Scientist: The target is a DUF192 domain-containing protein from a Bacillota bacterium: MQILNATKGTCLGTEIRIADTFLLRLKGLLGAAELCRGEGLLLIPCSMVHGFGMRIAVEVLYLDQSNRVMKIHELVPGRCGPYVAGARWVLELPIGTVSHSCTELGDLLLSTRT

The starting nanobody, numbered sequentially along its chain, is: QVQLQESGGGLVQAGGSLRLSCAASGSNIEGYYVGWYRQAPGKQREFVAISHGEETYYAGSVKGRFTISRDNAKNTVYLQMNSLEPEDTAVYYCNVHKKDDQYWGQGTQVTVSA

Backbone model:
């Protein structure tokens, strides 16, 4: 799946996987040794994430019902991310993706399935 | 590789209308995100409208006044701009997201006089 920042005209990734079941969301990035540029994980529905069992840090975007970025957070192994009231989905991305894509709060994110 | 050519810009009085065109060559743009962005002097480039398949998305400041459309047979995207205001004065850019790549046109000037 591809995720695009429409507001900035930039790309967040082209190999984003979906965690849309309870077990997939619970698993998350458990045990992953790396997350390569263009990869990521979309958790839906979701309003909070945790880093327990993770081996890498990630950038986390919280998205509202209108697909706009509500919060940007760096999640490190062994920590919890914040609970974000009103968040509908969460996007986990490689560190550096937010700055490279110029992504900011309020930006509109769009997706296509492959 | 995609090449984009904008046209249809010009000077118009407030309340007037213009239709911008973006002719694409080098690749078929059907199935990709195609959009319009604008940049006023001294400001950052901002999102105006984007199209993908049958879906369209607009910036709040232009919703209800601007319409993005496609003619896939001509490999061309349009922006119909109605009820123009002086604040719409900017260089308008066409944009195509093809997988990991972004393609931009050279821009066309739109000037709205009071």
């Amino acid at each position: 799946m591809q995720i695009l920042n429409a507001t900035k005209g930039t790309c967040l990734g082209t190999e984003i996987r979906i965690a849309d079941t309870f077990l997939l969301r619970l698993k998350g990035l458990l045990g992953a040794a790396e997350l390569c540029r263009g990869e990521g994980l979309l958790l839906i529905p979701c309003s909070m994430v945790h880093g327990f069992g993770m081996r890498i840090a990630v950038e986390v975007l919280y998205l509202d019902q209108s697909n706009r970025v509500m919060k940007i957070h760096e999640l490190v192994p062994g920590r919890c991310g914040p609970y974000v009231a009103g968040a509908r989905w969460v996007l986990e991305l490689p560190i550096g993706t937010v700055s490279h894509s110029c992504t900011e709060l309020g930006d509109l994110l769009l997706s296509t399935r492959t | 590789q995609v090449q984009l050519q904008e046209s249809g810009g010009g000077l118009v009085q407030a309340g007037g209308s213009l239709r911008l065109s973006c002719a694409a060559s080098g690749s078929n743009i059907e199935g990709y995100y195609v959009g319009w962005y604008r940049q006023a002097p001294g400001k950052q480039r901002e999102f105006v409208a984007i199209s993908h398949g049958e879906e369209t998305y607009y910036a709040g400041s232009v919703k209800g006044r601007f319409t993005i459309s496609r003619d896939n047979a001509k490999n061309t995207v349009y922006l119909q701009m109605n009820s123009l205001e002086p604040e719409d004065t900017a260089v308008y850019y066409c944009n195509v997201h093809k997988k990991d790549d972004q393609y931009w046109g050279q821009g066309t000037q739109v000037t709205v006089s009071a």

Colleague: Every structure and binding effect here is computed, not measured.

Scientist: Would the replacements Tyr57Glu and Asp100Asn hurt how this binder sticks? Tyr57 in CDR2 rests on target Leu110, and Asp100 in CDR3 grazes target Cys11 and Thr14.

Colleague: Yes, they're predicted to hurt, so the starting design remains the template. No reliable pose emerges, but a charged glutamate seems a poor partner for leucine.

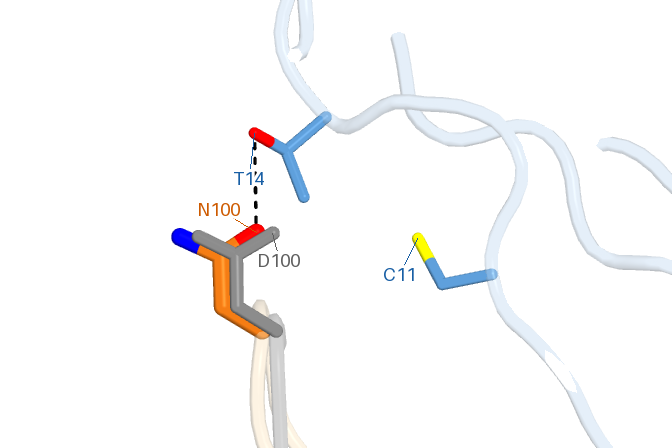
Asp100Asn near target Cys11 and Thr14, with old side chains gray, new ones orange and target residues blue. The close-ups each come from a single predicted structure, whose polar contacts are dashed; some don't hold up in repeat predictions, and the text doesn't count them.

Scientist: Can you tell me whether Tyr57Val with Gln102His improves affinity? Besides Tyr57's contact, this involves CDR3's Gln102, which hydrogen-bonds to the target's Gly9 backbone and leans on Thr10.

Colleague: No, predicted affinity drops, and the template stays. The pose is uncertain. Valine may cover Leu110 less well, or histidine may miss the hydrogen bond.

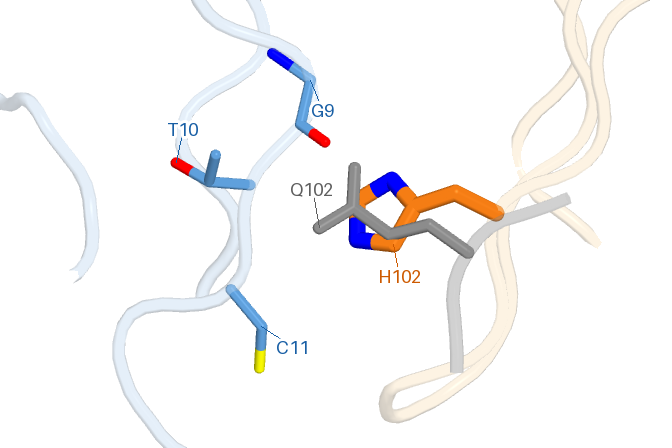
Gln102His beside target Gly9, Thr10 and Cys11.

Scientist: If we swap in Tyr57Asp and Asp100Ala, at the Leu110 contact and the light touch on Thr14, does the binder hold differently?

Colleague: Yes, it's expected to lose hold, so neither is kept. There's no dependable pose. All three candidates remove Tyr57, suggesting its ring matters, though none changes it alone.

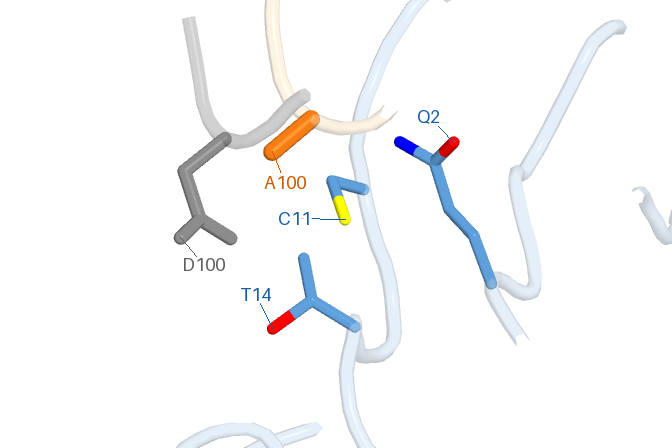
Asp100Ala near target Gln2, Cys11 and Thr14.

Scientist: Would Thr56Ile with His97Gln hurt? Thr56 in CDR2 has no consistent contact, while His97 in CDR3 lies against target Leu4, Gly9 and Thr10.

Colleague: Yes, the prediction is weaker binding, and the template stands. The placement is unreliable, but I suspect position 97, where a polar amide may suit Leu4 poorly.

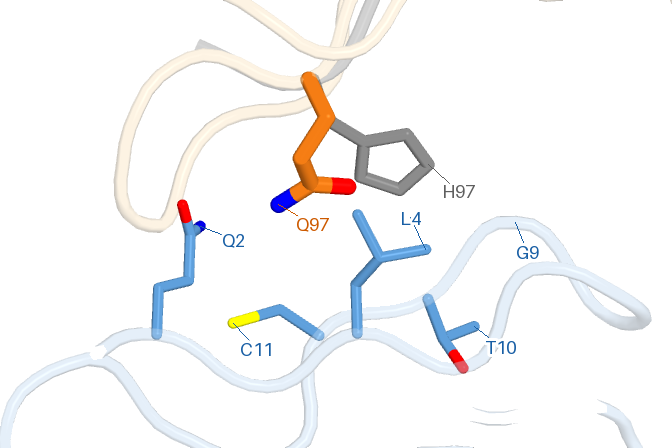
His97Gln among target Gln2, Leu4, Gly9, Thr10 and Cys11.

Scientist: Does Tyr33His with Ile50Val improve affinity? CDR1's Tyr33 covers target Leu4, Leu110 and Thr112 and hydrogen-bonds to the Ser111 backbone. CDR2's Ile50 touches Leu110.

Colleague: No, computed affinity falls, and both are dropped. No trustworthy pose appears. A smaller, more polar ring may cover the leucines less well, but I can't separate the replacements.

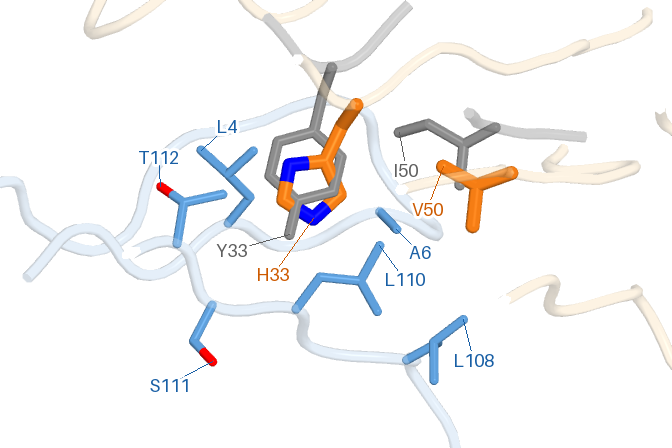
Tyr33His and Ile50Val by target Leu4, Ala6, Leu108 and Leu110 to Thr112.

Scientist: If we swap in Tyr33Phe and Gln102Tyr, does the hold change? The old residues hydrogen-bond to the target backbone at Ser111 and Gly9, respectively.

Colleague: Yes, the modelled hold weakens, so we keep the template. Without a clear pose I can't assign a cause. Phenylalanine lacks the hydroxyl, and tyrosine may be too bulky at 102.

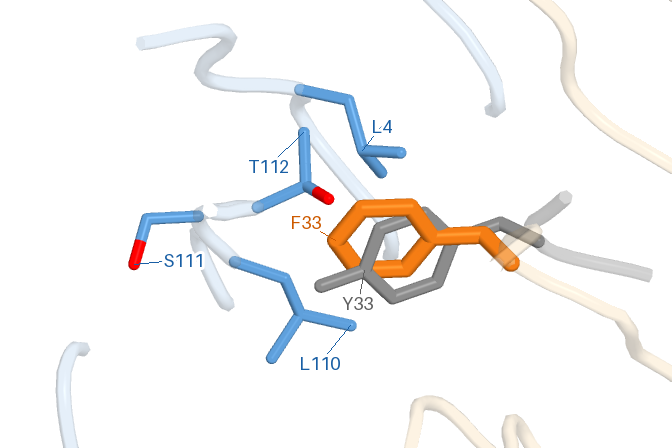
Tyr33Phe facing target Leu4, Leu110, Ser111 and Thr112.

Scientist: Would Tyr33Phe hurt if paired with Asp100Tyr? Tyr33 sits on the target's leucines, and Asp100 only brushes Cys11 and Thr14.

Colleague: No, likely no real effect, and the template is unchanged. Phe33 loses the hydrogen bond but still contacts Leu4, Leu110, Ser111 and Thr112. Tyr100 rests on Thr14 and hydrogen-bonds to it. Either the hydroxyl at 33 is dispensable, or Tyr100 compensates.

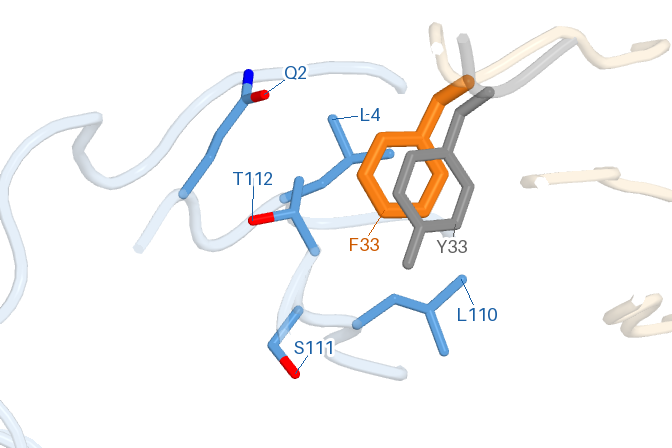
Tyr33Phe with target Gln2, Leu4 and Leu110 to Thr112.

Scientist: Can you tell me whether Lys99Gly with Asp100Glu improves affinity? Lys99 in CDR3 bonds to target Gln2 through its own backbone, and Asp100 hardly reaches Thr14.

Colleague: Yes, predicted affinity improves, and this candidate becomes the template. Gly99 keeps the backbone hydrogen bond, which needs no side chain. Glu100 lies against Thr14 and hydrogen-bonds to it, although binder His52 leaves target Thr112. Glutamate's extra carbon probably supplies the reach, and glycine may help the loop adjust.

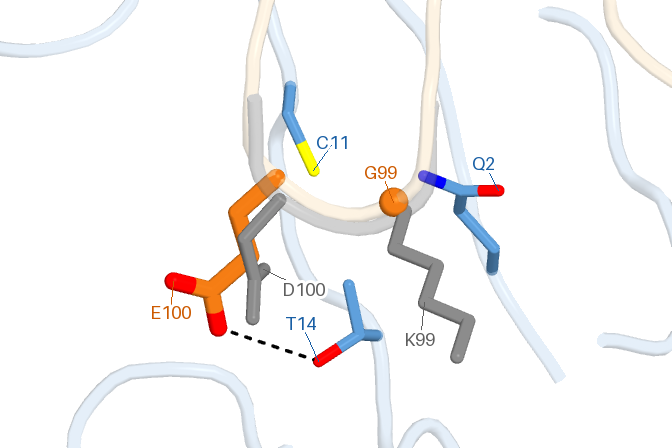
Lys99Gly and Asp100Glu near target Gln2, Cys11 and Thr14.

Scientist: If we swap in Gly99Thr and Glu100Thr, at those links to Gln2 and Thr14, does it hold differently?

Colleague: Yes, it's expected to lose a great deal of hold, so Gly99 and Glu100 stay. The pose becomes uncertain. Two branched residues might restrict the loop, and threonine may be too short to reach Thr14.

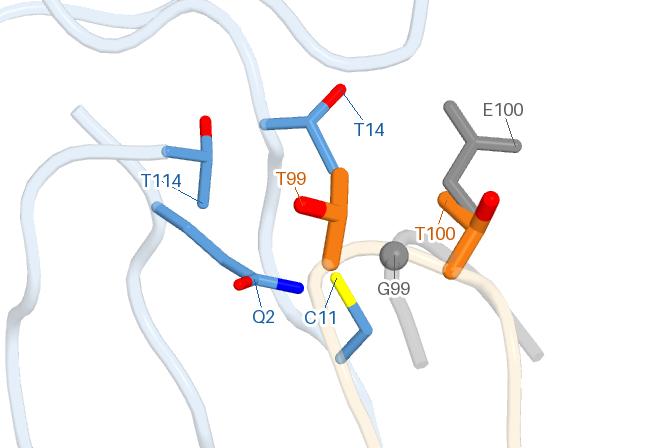
Gly99Thr and Glu100Thr, overlaid on the template's pose, near target Gln2, Cys11, Thr14 and Thr114.

Scientist: Would His97Ile with Gln102Ser hurt? His97 contacts target Leu4, Gly9 and Thr10, while Gln102 now only skims Gly9, Thr10 and Cys11.

Colleague: No, it should help, actually, and gives us a new template. Ile97 keeps the same partners, and Ser102 hydrogen-bonds to the Gly9 backbone. Binder Tyr37 also bonds there, binder Trp104 meets Gly9, and Glu100 forms a salt bridge with target Arg37. Meanwhile Tyr33 loses its Ser111 bond, and binder Phe47 leaves Ala6 and Thr7. A nonpolar residue beside Leu4 and a small one at 102 may let the binder settle around Gly9.

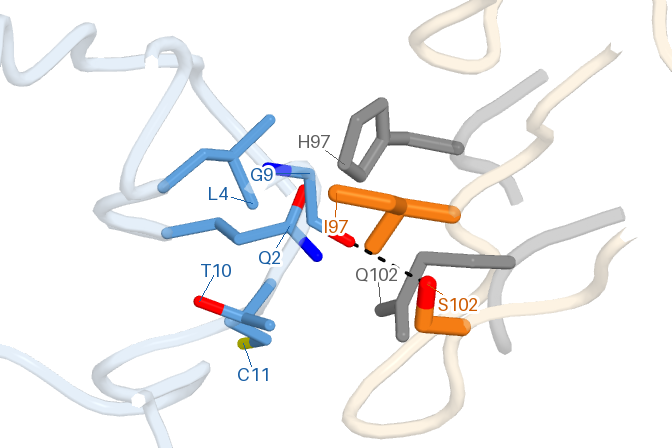
His97Ile and Gln102Ser around target Leu4, Gly9 and Thr10.

Scientist: Does Tyr33Phe with Ile50Thr improve affinity? In this template Tyr33 rests on target Leu4, and Ile50 on target Ala6.

Colleague: Yes, computed affinity rises, and both enter the template. Phe33 spans Leu4, Ala6 and Leu110, while Thr50 scarcely meets Ala6. Binder Phe47 regains Thr7, and binder Asn95 contacts Gly9 and bonds to its backbone. With the Ser111 bond already gone, a fully nonpolar ring may fit better than it does in earlier candidates. Shrinking position 50 could also make room.

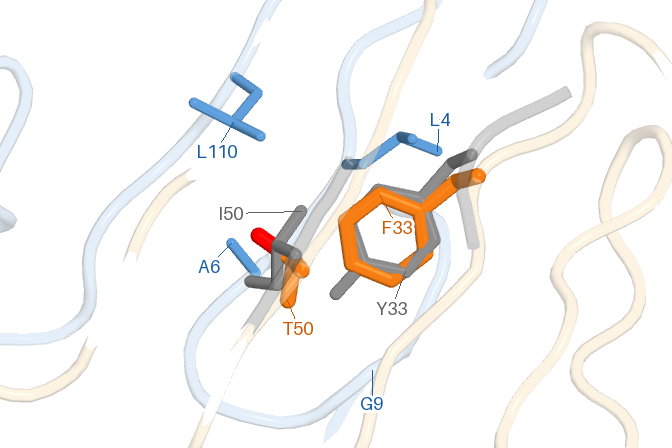
Tyr33Phe and Ile50Thr near target Leu4, Ala6, Gly9 and Leu110.

Scientist: If we swap in Thr50Ala and His52Leu, does the hold change? Thr50 grazes target Ala6, and CDR2's His52 is back against target Thr112.

Colleague: Yes, it's predicted to hold on better, and this becomes the template. Ala50 has no lasting contact, while Leu52 sits against Leu110. Burying one leucine against another plausibly helps, though the replacements come together.

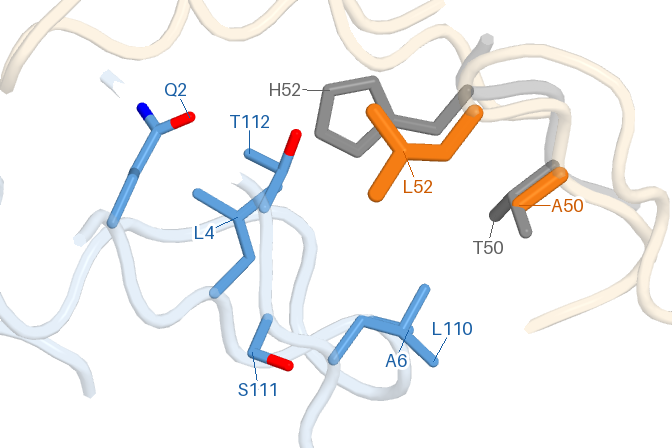
Thr50Ala and His52Leu near target Ala6, Leu110 and Thr112.

Scientist: Would Tyr57Leu with Ile97Gln hurt? Tyr57 touches target Leu110, and Ile97 covers target Leu4, Gly9 and Thr10.

Colleague: Yes, it's predicted to hurt badly, so neither carries forward. Leu57 reaches Leu108 and Leu110. Gln97 keeps Gly9 and Thr10 and bonds to the Gly9 backbone, but loses Leu4, and Asn95 loses its own bond to Gly9. Glutamine may compete with Asn95 while leaving a hydrophobic spot uncovered. Losing Tyr57's ring could contribute too.

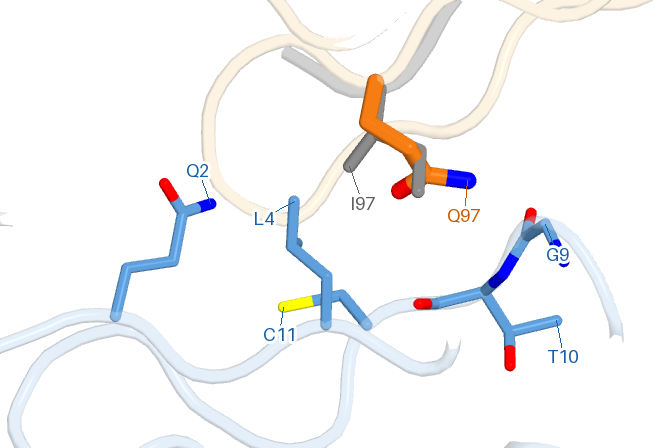
Ile97Gln beside target Leu4, Gly9 and Thr10.

Scientist: Can you tell me whether Phe33Leu with Tyr57Ile improves affinity? Phe33 lies across target Leu4, Ala6 and Leu110, and Tyr57 shares Leu110.

Colleague: No, predicted affinity drops sharply, and the template stays. Leu33 keeps both leucines but misses Ala6, while Ile57 contacts Leu108 and Leu110. At Gly9, Asn95's hydrogen bond and Trp104's contact disappear. Hydrophobicity alone seems insufficient; the flat rings may help position the whole binder.

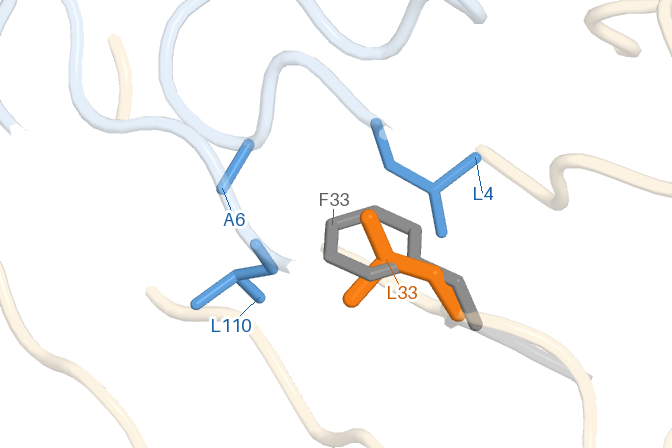
Phe33Leu facing target Leu4, Ala6 and Leu110.

Scientist: If we swap in Asn95Gln and Glu100Arg, does it hold differently? Both CDR3 residues touch and hydrogen-bond to the target, Asn95 at Gly9 and Glu100 at Thr14.

Colleague: Yes, it's expected to lose hold, so both are set aside. Gln95 keeps its Gly9 contacts, but Arg100 touches Thr14 without bonding. Ser102's bond and Trp104's contact at Gly9 go, although Phe47 gains Ala6 and Tyr57 gains Leu108. The longer glutamine may displace its neighbours, and arginine may be repelled by target Arg37.

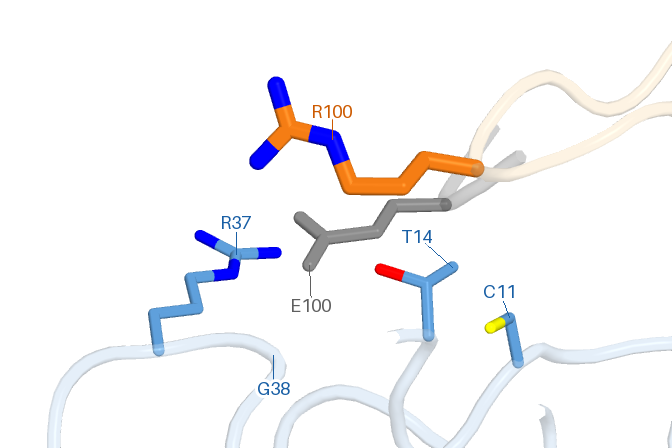
Glu100Arg near target Cys11, Thr14, Arg37 and Gly38.

Scientist: Would Ile97Leu with Gly99Pro hurt? Ile97 sits on target Leu4, Gly9 and Thr10, and Gly99's backbone bonds to target Gln2.

Colleague: Yes, modelled binding weakens, and the template stands. Leu97 keeps the same partners, but Pro99 only brushes Gln2 and Thr14. Glu100 leaves Thr14, and Asn95 loses its Gly9 bond. Proline is the likelier cause, since it has no backbone NH and stiffens the loop.

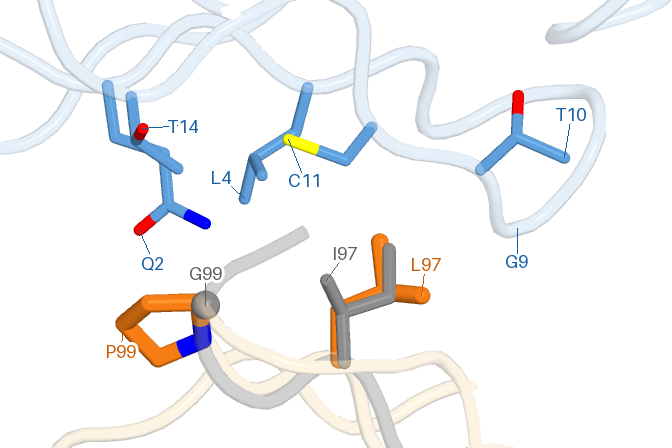
Ile97Leu and Gly99Pro near target Gln2, Leu4, Gly9, Thr10 and Thr14.

Scientist: Which design comes out best overall?

Colleague: The current template, which carries Tyr33Phe, Ile50Ala, His52Leu, His97Ile, Lys99Gly, Asp100Glu and Gln102Ser. It's predicted to bind far better than the start, with a confidently modelled interface. Its sequence is: QVQLQESGGGLVQAGGSLRLSCAASGSNIEGYFVGWYRQAPGKQREFVAASLGEETYYAGSVKGRFTISRDNAKNTVYLQMNSLEPEDTAVYYCNVIKGEDSYWGQGTQVTVSA

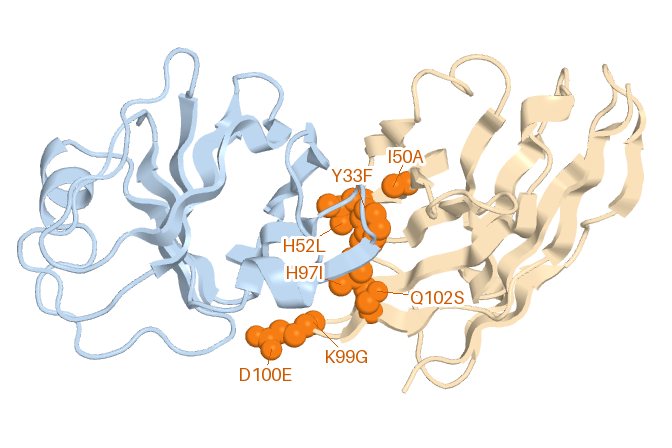
The final complex, with the target pale blue, the binder pale orange and side chains that differ from the start as orange spheres.

Scientist: So what does this target want from a binder?

Colleague: The predictions favor nonpolar cover over the target's Leu4, Ala6 and Leu110, supplied by binder Phe33, Leu52, Tyr57 and Ile97, with a small residue at 50. They also favor hydrogen bonds to the target's backbone. Binder Tyr37, Asn95 and Ser102 all bond to Gly9, and Tyr37 to Ala6 as well, while Trp104 rests on Gly9 and Phe47 on Thr7. Further along, flexible Gly99 offers its backbone to target Gln2, and Glu100 is long enough to bond to Thr14.

They argue against giving up the rings at 33 and 57, glutamine at 97, proline or threonine at 99, arginine at 100 and lengthening Asn95. Every candidate pairs two replacements, so these preferences for individual positions remain inferences.